# Nanobody design against a four-helix bundle copper-binding protein

The target is a four-helix bundle copper-binding protein from Lewinellaceae, possibly one domain of a longer chain.

Target sequence: MPAPITPAYTEYLVRCRACLGMCRHCLEETTPEEACHESLPDVILALEVATILIELRSEEAYDKLRSCAEACAFSATNWEEYAHPFTRQCASACRMVFDYWCANADTISTIC

Starting nanobody (VHH): QVQLQESGGGLVQAGGSLRLSCAASGNIKRIAVTGWYRQAPGKEREFVASISWLGITDYADSVKGRFTISRDNAKNTVYLQMNSLKPEDTAVYYCAVATGFNTDTEEGYAYWGQGTQVTVSS

Here is the predicted structure of the unmutated complex.
Amino acid sequence: MPAPITPAYTEYLVRCRACLGMCRHCLEETTPEEACHESLPDVILALEVATILIELRSEEAYDKLRSCAEACAFSATNWEEYAHPFTRQCASACRMVFDYWCANADTISTIC
Amino acid sequence: QVQLQESGGGLVQAGGSLRLSCAASGNIKRIAVTGWYRQAPGKEREFVASISWLGITDYADSVKGRFTISRDNAKNTVYLQMNSLKPEDTAVYYCAVATGFNTDTEEGYAYWGQGTQVTVSS
Repeated sequence: MPAPITPAYTEYLVRCRACLGMCRHCLEETTPEEACHESLPDVILALEVATILIELRSEEAYDKLRSCAEACAFSATNWEEYAHPFTRQCASACRMVFDYWCANADTISTIC
Repeated sequence: QVQLQESGGGLVQAGGSLRLSCAASGNIKRIAVTGWYRQAPGKEREFVASISWLGITDYADSVKGRFTISRDNAKNTVYLQMNSLKPEDTAVYYCAVATGFNTDTEEGYAYWGQGTQVTVSS
């Protein structure tokens, strides 16, 4: 039996899944002409990879979660320039993932 | 679309230094990671160094301590400072750009430069 998911990783899963749902909704409700549309697939993939690796207890989970947090910050920053309602909701959800990483990373202050 | 223009390659004696430049143009807001790869004759292309949007750097073990990647955002240019060069560093050096952060392999890089030759003589 794999080890239980740690409390910290459980909190990441909650936030990543919420962000993923919001980003998927945004992709459904936006068109290719809208600014967020180009980057939504990239951040969705990053969120999916991070959640899967945490669930599998992969030793790569930490590195992919960091990359996911960076992808979330990248997307939120780019989306804040555009005043679309779904973009703002996605940016807020992505920022929550990034902020939690920054508050709880043991050794990572370089992206914060 | 992102266009990349590499420069700075050349011939140098072992122990010498070169600085490679990768100037980016086009849709530069979409640049998440910029990396350098190299390919020596008869070998597979290999990772050298990368720098992320937030400035996180990564290096191949073979170049750590000798090569430094950096970025000048005002010029949209990434640099590879190569010091203490060895004949083994002889290769064509490629700049590459990813629009996402899944860059474990070169398939994560969507845009590539033409390459610049670096030759290190004994």

The site is mostly helical, spanning target residues Glu38 to Val49 and Lys64 to Asn78, with loop residues Thr110 and Ile111 alongside. All structures and outcomes here are model predictions, not experimental results.

Numbering is sequential along each chain, not by an antibody scheme. Each design changes the nanobody and is compared with the parent sequence, the best so far.

## 1. Ile56→Val

Ile56→Val in CDR2 gives a predicted gain and is carried forward. The shorter side chain trades contact with target Ile111 for target Arg66, while binder Arg30 stops resting against target Glu38. These contacts do not clearly explain the improvement.

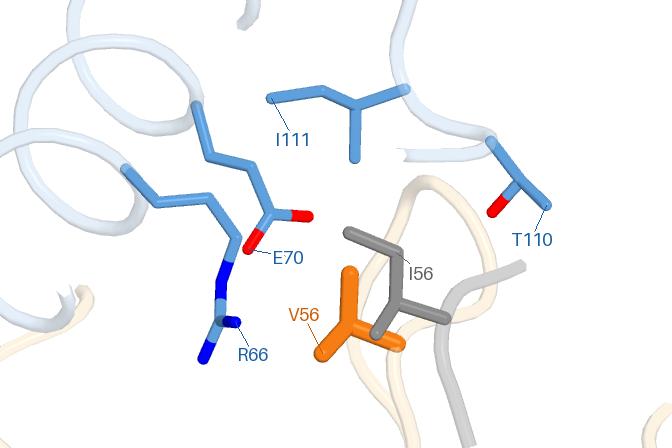
Ile56→Val near target Arg66 and Ile111, with the old side chain gray, the new one orange and target residues blue. The close-ups each come from a single predicted structure, whose polar contacts are dashed; only those that persist from model to model count as bonds in the text.

## 2. Phe101→Met

With Phe101→Met in CDR3, predicted affinity decreases. Methionine keeps target Glu70 and Ala71 and adds a backbone hydrogen bond to target Asp42, but loses target Phe74. A flexible chain is probably a poor substitute for that aromatic pairing.

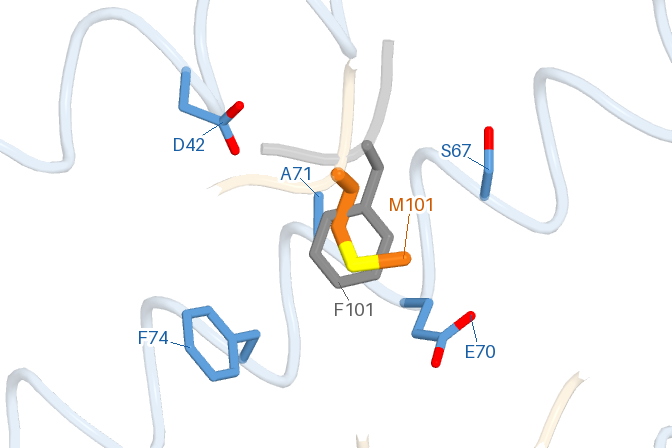
Phe101→Met with target Asp42, Glu70, Ala71 and Phe74.

## 3. Trp53→His, Asn102→Val, Asp104→Glu

Trp53→His in CDR2, with Asn102→Val and Asp104→Glu in CDR3, brings a large predicted loss. Val102 extends contact from target Leu45 to Ala46 and Val49, and Glu104 preserves the salt bridge to target Lys64. Histidine, however, keeps only target Phe74, where tryptophan also covered Ala73 and Thr77. The smaller ring is a plausible cause, though it is not tested alone.

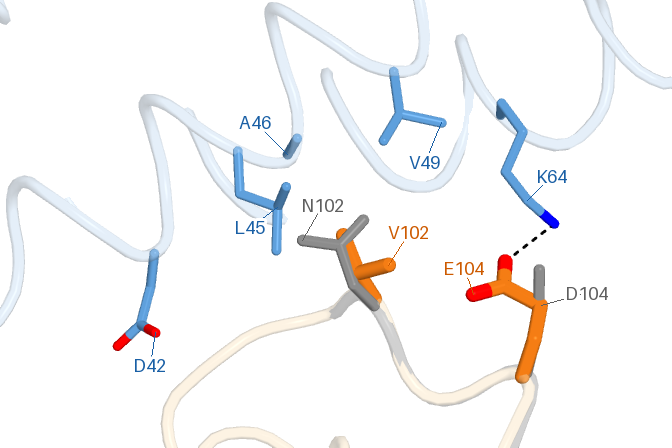
Asn102→Val and Asp104→Glu with target Leu45, Ala46, Val49 and Lys64.

## 4. Ala32→Phe, Leu54→Lys, Asn102→Phe

Combining Ala32→Phe in CDR1, Leu54→Lys in CDR2 and Asn102→Phe in CDR3 produces a large predicted gain, and this becomes the parent sequence. Phe102 covers target Leu45, Ala46, Val49 and Lys64, a largely nonpolar surface suited to a ring, where asparagine met only Leu45. Phe32 adds target Glu70 to its Phe74 contact, while Lys54 gives up leucine's Glu70 contact and only grazes target Ile111.

Binder Arg30 moves its salt bridge from target Glu38 to Asp42, and binder Trp53 replaces Ser52 in hydrogen bonding to Glu70. No single change can be credited here.

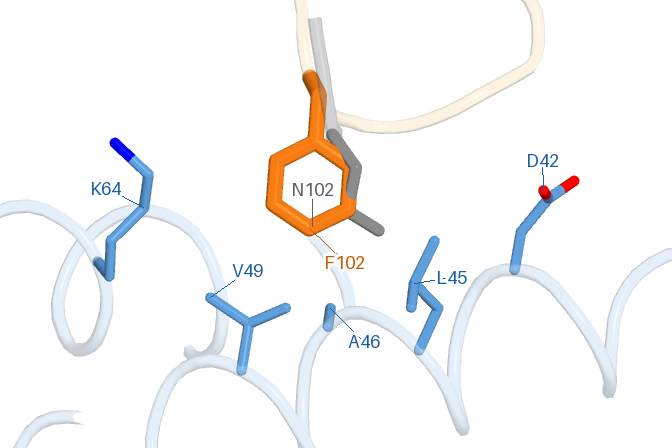
Asn102→Phe with target Leu45, Ala46, Val49 and Lys64.

## 5. Asp104→Tyr

Predicted affinity decreases sharply with Asp104→Tyr in CDR3. Both residues merely brush target Lys64, and binder Arg30 gains a salt bridge to target Glu38, so the contacts offer little explanation. Removing a negative charge near the lysine may matter.

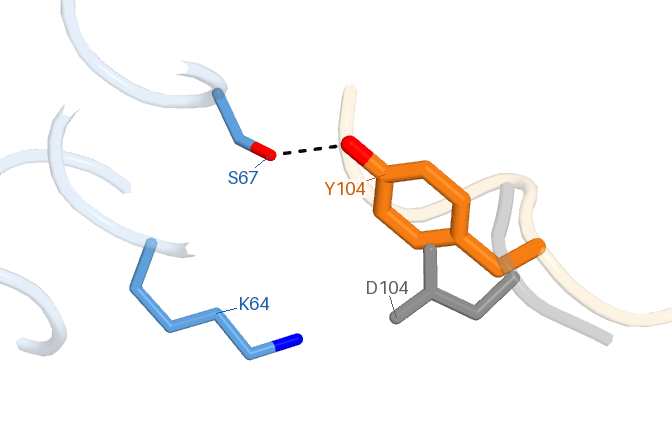
Asp104→Tyr near target Lys64 and Ser67.

## 6. Phe32→Met

Phe32→Met in CDR1 causes a large predicted loss. Methionine retains target Glu70 and Phe74 and adds Ala71. Meanwhile binder Phe101 leaves target Asp42, Val43 and Ala71 for Ala46, Val49 and Lys64, suggesting that methionine displaces it.

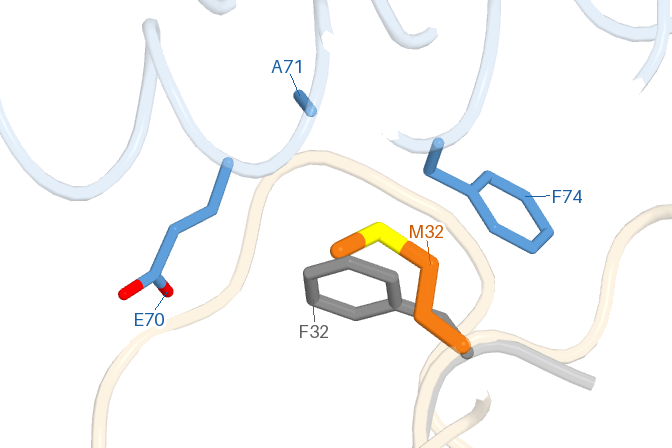
Phe32→Met with target Glu70, Ala71 and Phe74.

## 7. Phe101→Gly

The result of Phe101→Gly in CDR3 is a large predicted loss. The ring lay between two helices, against target Asp42, Val43, Ala71 and Phe74, whereas glycine makes only glancing contacts. Binder Trp53 also loses its hydrogen bond to target Glu70. Emptying this space likely removes important buried surface.

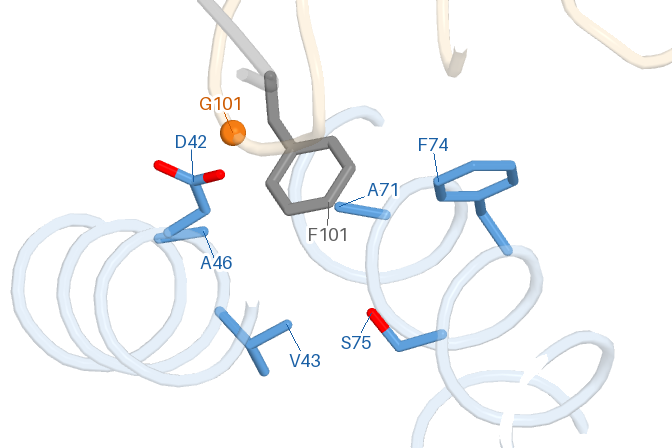
Phe101→Gly with target Asp42, Val43, Ala71 and Phe74.

## 8. Phe101→Tyr

Under Phe101→Tyr, predicted affinity decreases substantially. Tyrosine keeps the ring's contacts and adds a hydrogen bond to target Ser75, but the backbone of binder Lys29 loses its bond to target Asn78. The space may be too snug for a hydroxyl, even one with a partner.

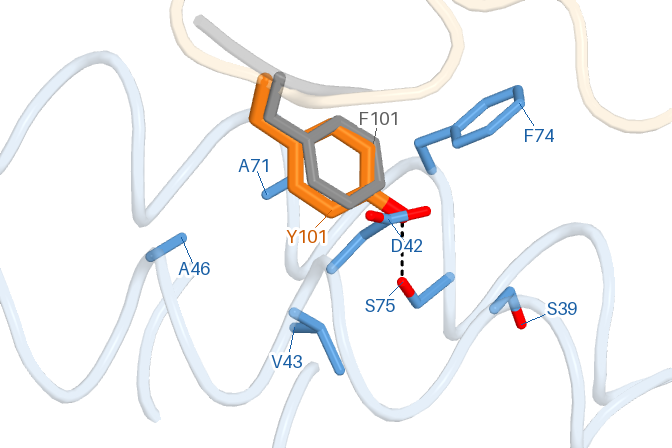
Phe101→Tyr with target Asp42, Val43, Phe74 and Ser75.

## 9. Phe32→Ala

Reverting with Phe32→Ala leaves predicted affinity about the same, and the parent sequence stays. Alanine still touches target Phe74 but not Glu70. Design 4's gain therefore probably owes more to Phe102, Lys54 or both. Binder Phe101 loses target Asp42 and Val43 here too, so those losses alone cannot explain design 6.

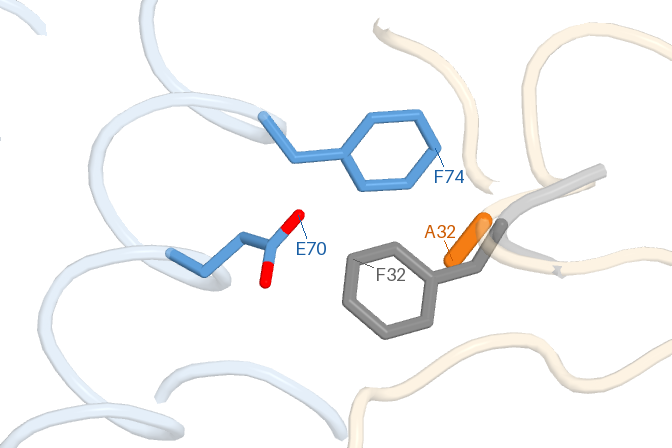
Phe32→Ala with target Glu70 and Phe74.

## 10. Ser52→Glu, Gly100→Tyr, Phe102→Leu

Ser52→Glu in CDR2, together with Gly100→Tyr and Phe102→Leu in CDR3, yields a large predicted loss. The complex cannot be modelled reliably. Judging from the parent sequence, Glu52 could repel target Glu70, Tyr100 could crowd target Asp42, and leucine could cover less of the target's Leu45 patch.

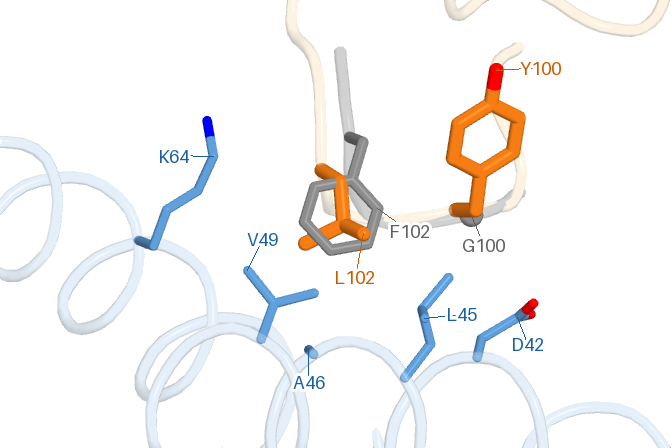
Phe102→Leu and Gly100→Tyr with target Asp42, Leu45, Ala46 and Val49.

## 11. Asp104→Pro

A large predicted loss follows Asp104→Pro in CDR3. No dependable binding geometry emerges. Like tyrosine, proline removes the charge near target Lys64, and it may also distort the loop.

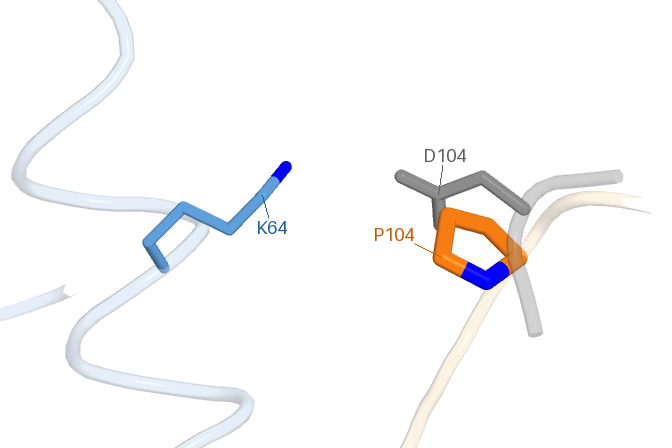
Asp104→Pro near target Lys64, with the variant laid onto the parent sequence's pose.

## 12. Gly100→Trp

For Gly100→Trp in CDR3, predicted affinity decreases steeply. Glycine scarcely reaches target Asp42, while tryptophan lies against both Asp42 and Leu45. Added contact does not account for a loss; perhaps the loop needs glycine's small size or backbone freedom.

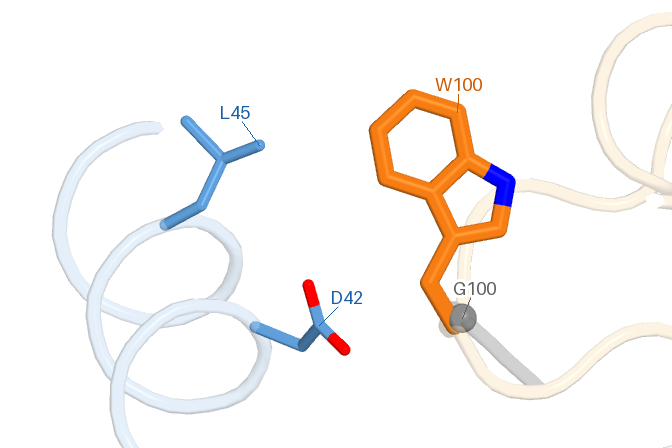
Gly100→Trp with target Asp42 and Leu45.

## 13. Arg30→Asn, Phe32→Pro, Lys54→Ser

Arg30→Asn and Phe32→Pro in CDR1, plus Lys54→Ser in CDR2, lead to a large predicted loss. Asn30 exchanges the salt bridge to target Asp42 for contacts with Phe74 and Asn78. Pro32 keeps only target Phe74, and Ser54 hydrogen bonds to target Glu70. Binder Lys29 and Trp53 lose their hydrogen bonds. Removing positive charges beside acidic residues may contribute, as may proline's rigidity.

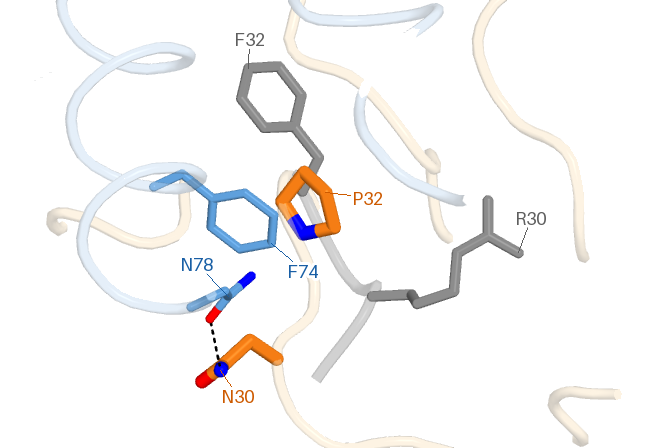
Arg30→Asn and Phe32→Pro with target Phe74 and Asn78, the old binder laid onto the new pose.

## 14. Lys29→Met, Ile31→Phe, Thr99→Asn

Predicted affinity decreases greatly with Lys29→Met and Ile31→Phe in CDR1 and Thr99→Asn in CDR3. The nanobody's placement becomes uncertain. Previously, Lys29 bonded to target Asn78 through its backbone, while Ile31 and Thr99 only skimmed target Phe74 and Asp42, respectively. These residues may support loop shape.

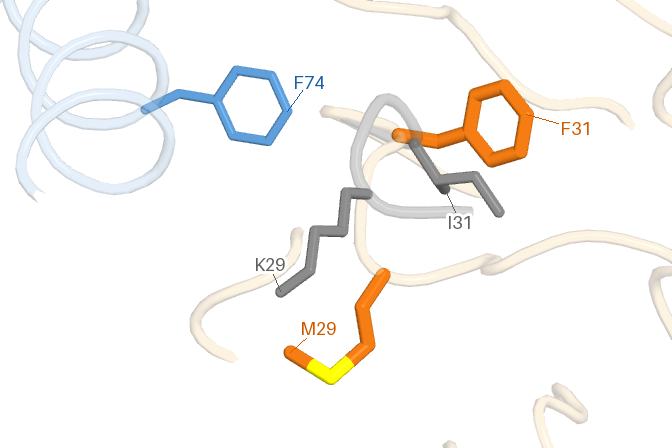
Lys29→Met and Ile31→Phe near target Phe74, with the variant laid onto the parent sequence's pose.

## 15. Val56→Ala, Thr99→Ser, Phe101→Leu

Val56→Ala in CDR2, with Thr99→Ser and Phe101→Leu in CDR3, gives a large predicted loss. The model finds no trustworthy arrangement. Val56 and Thr99 had only marginal contacts, with target Thr110 and Asp42 respectively, so losing the Phe101 ring is the likeliest cause, although the changes are not separated.

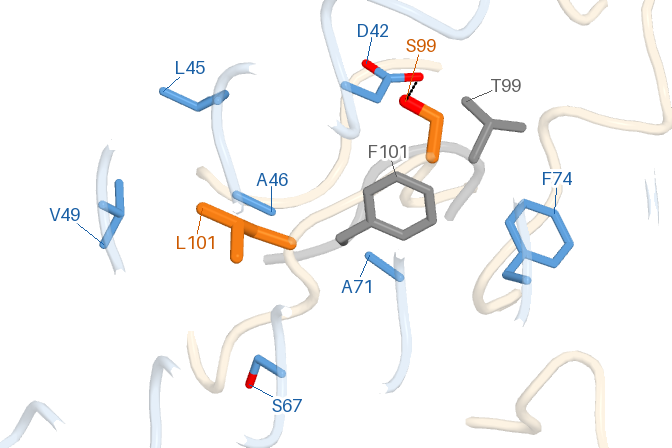
Phe101→Leu and Thr99→Ser with target Asp42, Ala71 and Phe74.

## 16. Lys29→Leu

On its own, Lys29→Leu in CDR1 incurs a large predicted loss. The binding mode is left unresolved. Leucine could in principle keep the backbone bond to target Asn78, so that contact is no explanation. Lysine's charge or polarity may matter, which would also fit design 14.

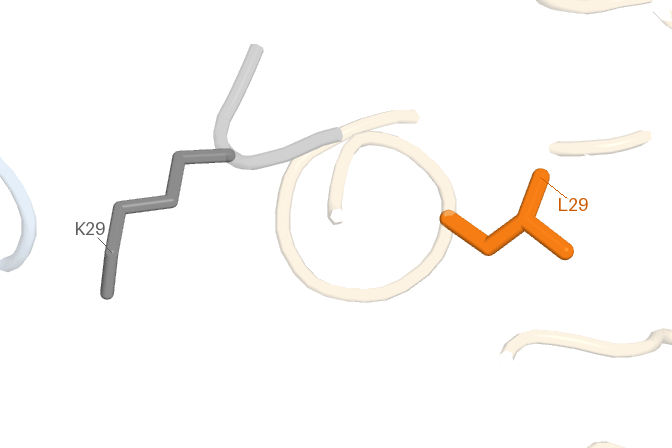
Lys29→Leu, with the variant laid onto the parent sequence's pose and no target residue close enough to draw.

## 17. Arg30→Asn, Phe101→Val, Asp104→Ser

Arg30→Asn in CDR1, with Phe101→Val and Asp104→Ser in CDR3, results in a large predicted loss. Asn30 swaps the salt bridge to target Asp42 for hydrogen bonds to Glu38 and the Ala35 backbone. Val101 touches target Ser67 and Ala71 but misses Val43 and Phe74. Ser104 makes no lasting contact, and binder Phe102 loses target Val49 and Lys64. Any of the changes could contribute.

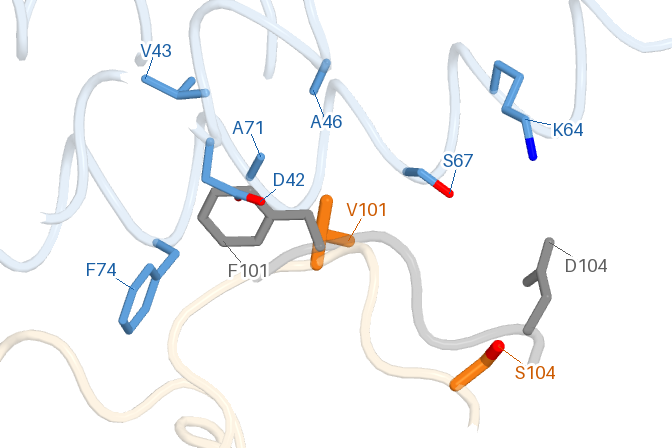
Phe101→Val and Asp104→Ser with target Asp42, Lys64, Ser67, Ala71 and Phe74.

## What this target wants from a binder

Design 4 is the best overall, carrying Ala32→Phe, Leu54→Lys, Ile56→Val and Asn102→Phe. It shows a large predicted gain over the start and a confidently modelled interface.

Final sequence: QVQLQESGGGLVQAGGSLRLSCAASGNIKRIFVTGWYRQAPGKEREFVASISWKGVTDYADSVKGRFTISRDNAKNTVYLQMNSLKPEDTAVYYCAVATGFFTDTEEGYAYWGQGTQVTVSS

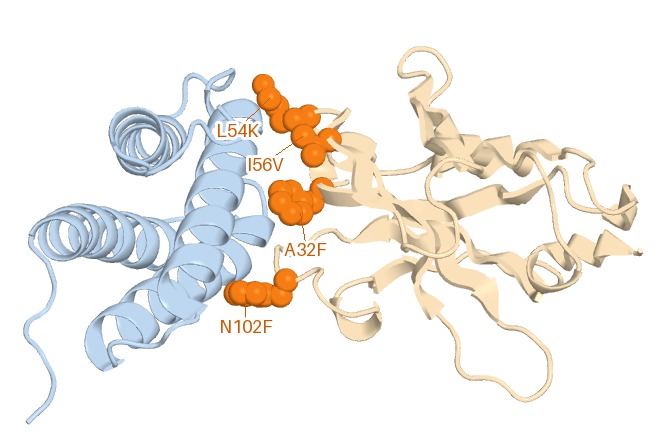
The final complex, with the target pale blue, the binder pale orange and side chains that differ from the start as orange spheres.

The predictions favor an aromatic core. Binder Phe101 sits against target Asp42, Val43, Ala71 and Phe74, and every replacement tried, even tyrosine, comes with a predicted loss. Binder Phe102 covers target Leu45, Ala46, Val49 and Lys64, while binder Trp53 spans target Ala73, Phe74 and Thr77 and hydrogen bonds to Glu70. Positions 53 and 102 are never changed alone, so their evidence is weaker.

Around that core, the predictions favor keeping the binder's Lys29, Gly100 and Asp104, despite their sparse contacts, and valine over isoleucine at 56. Arg30, paired with target Asp42, and Lys54 also seem worth retaining, though neither is isolated. Binder position 32 accepts phenylalanine or alanine.

The changes they disfavor are methionine at binder position 32, bulk at 100, nonpolar side chains at 29, and tyrosine or proline at 104. An extra contact or hydrogen bond is not enough to expect tighter binding.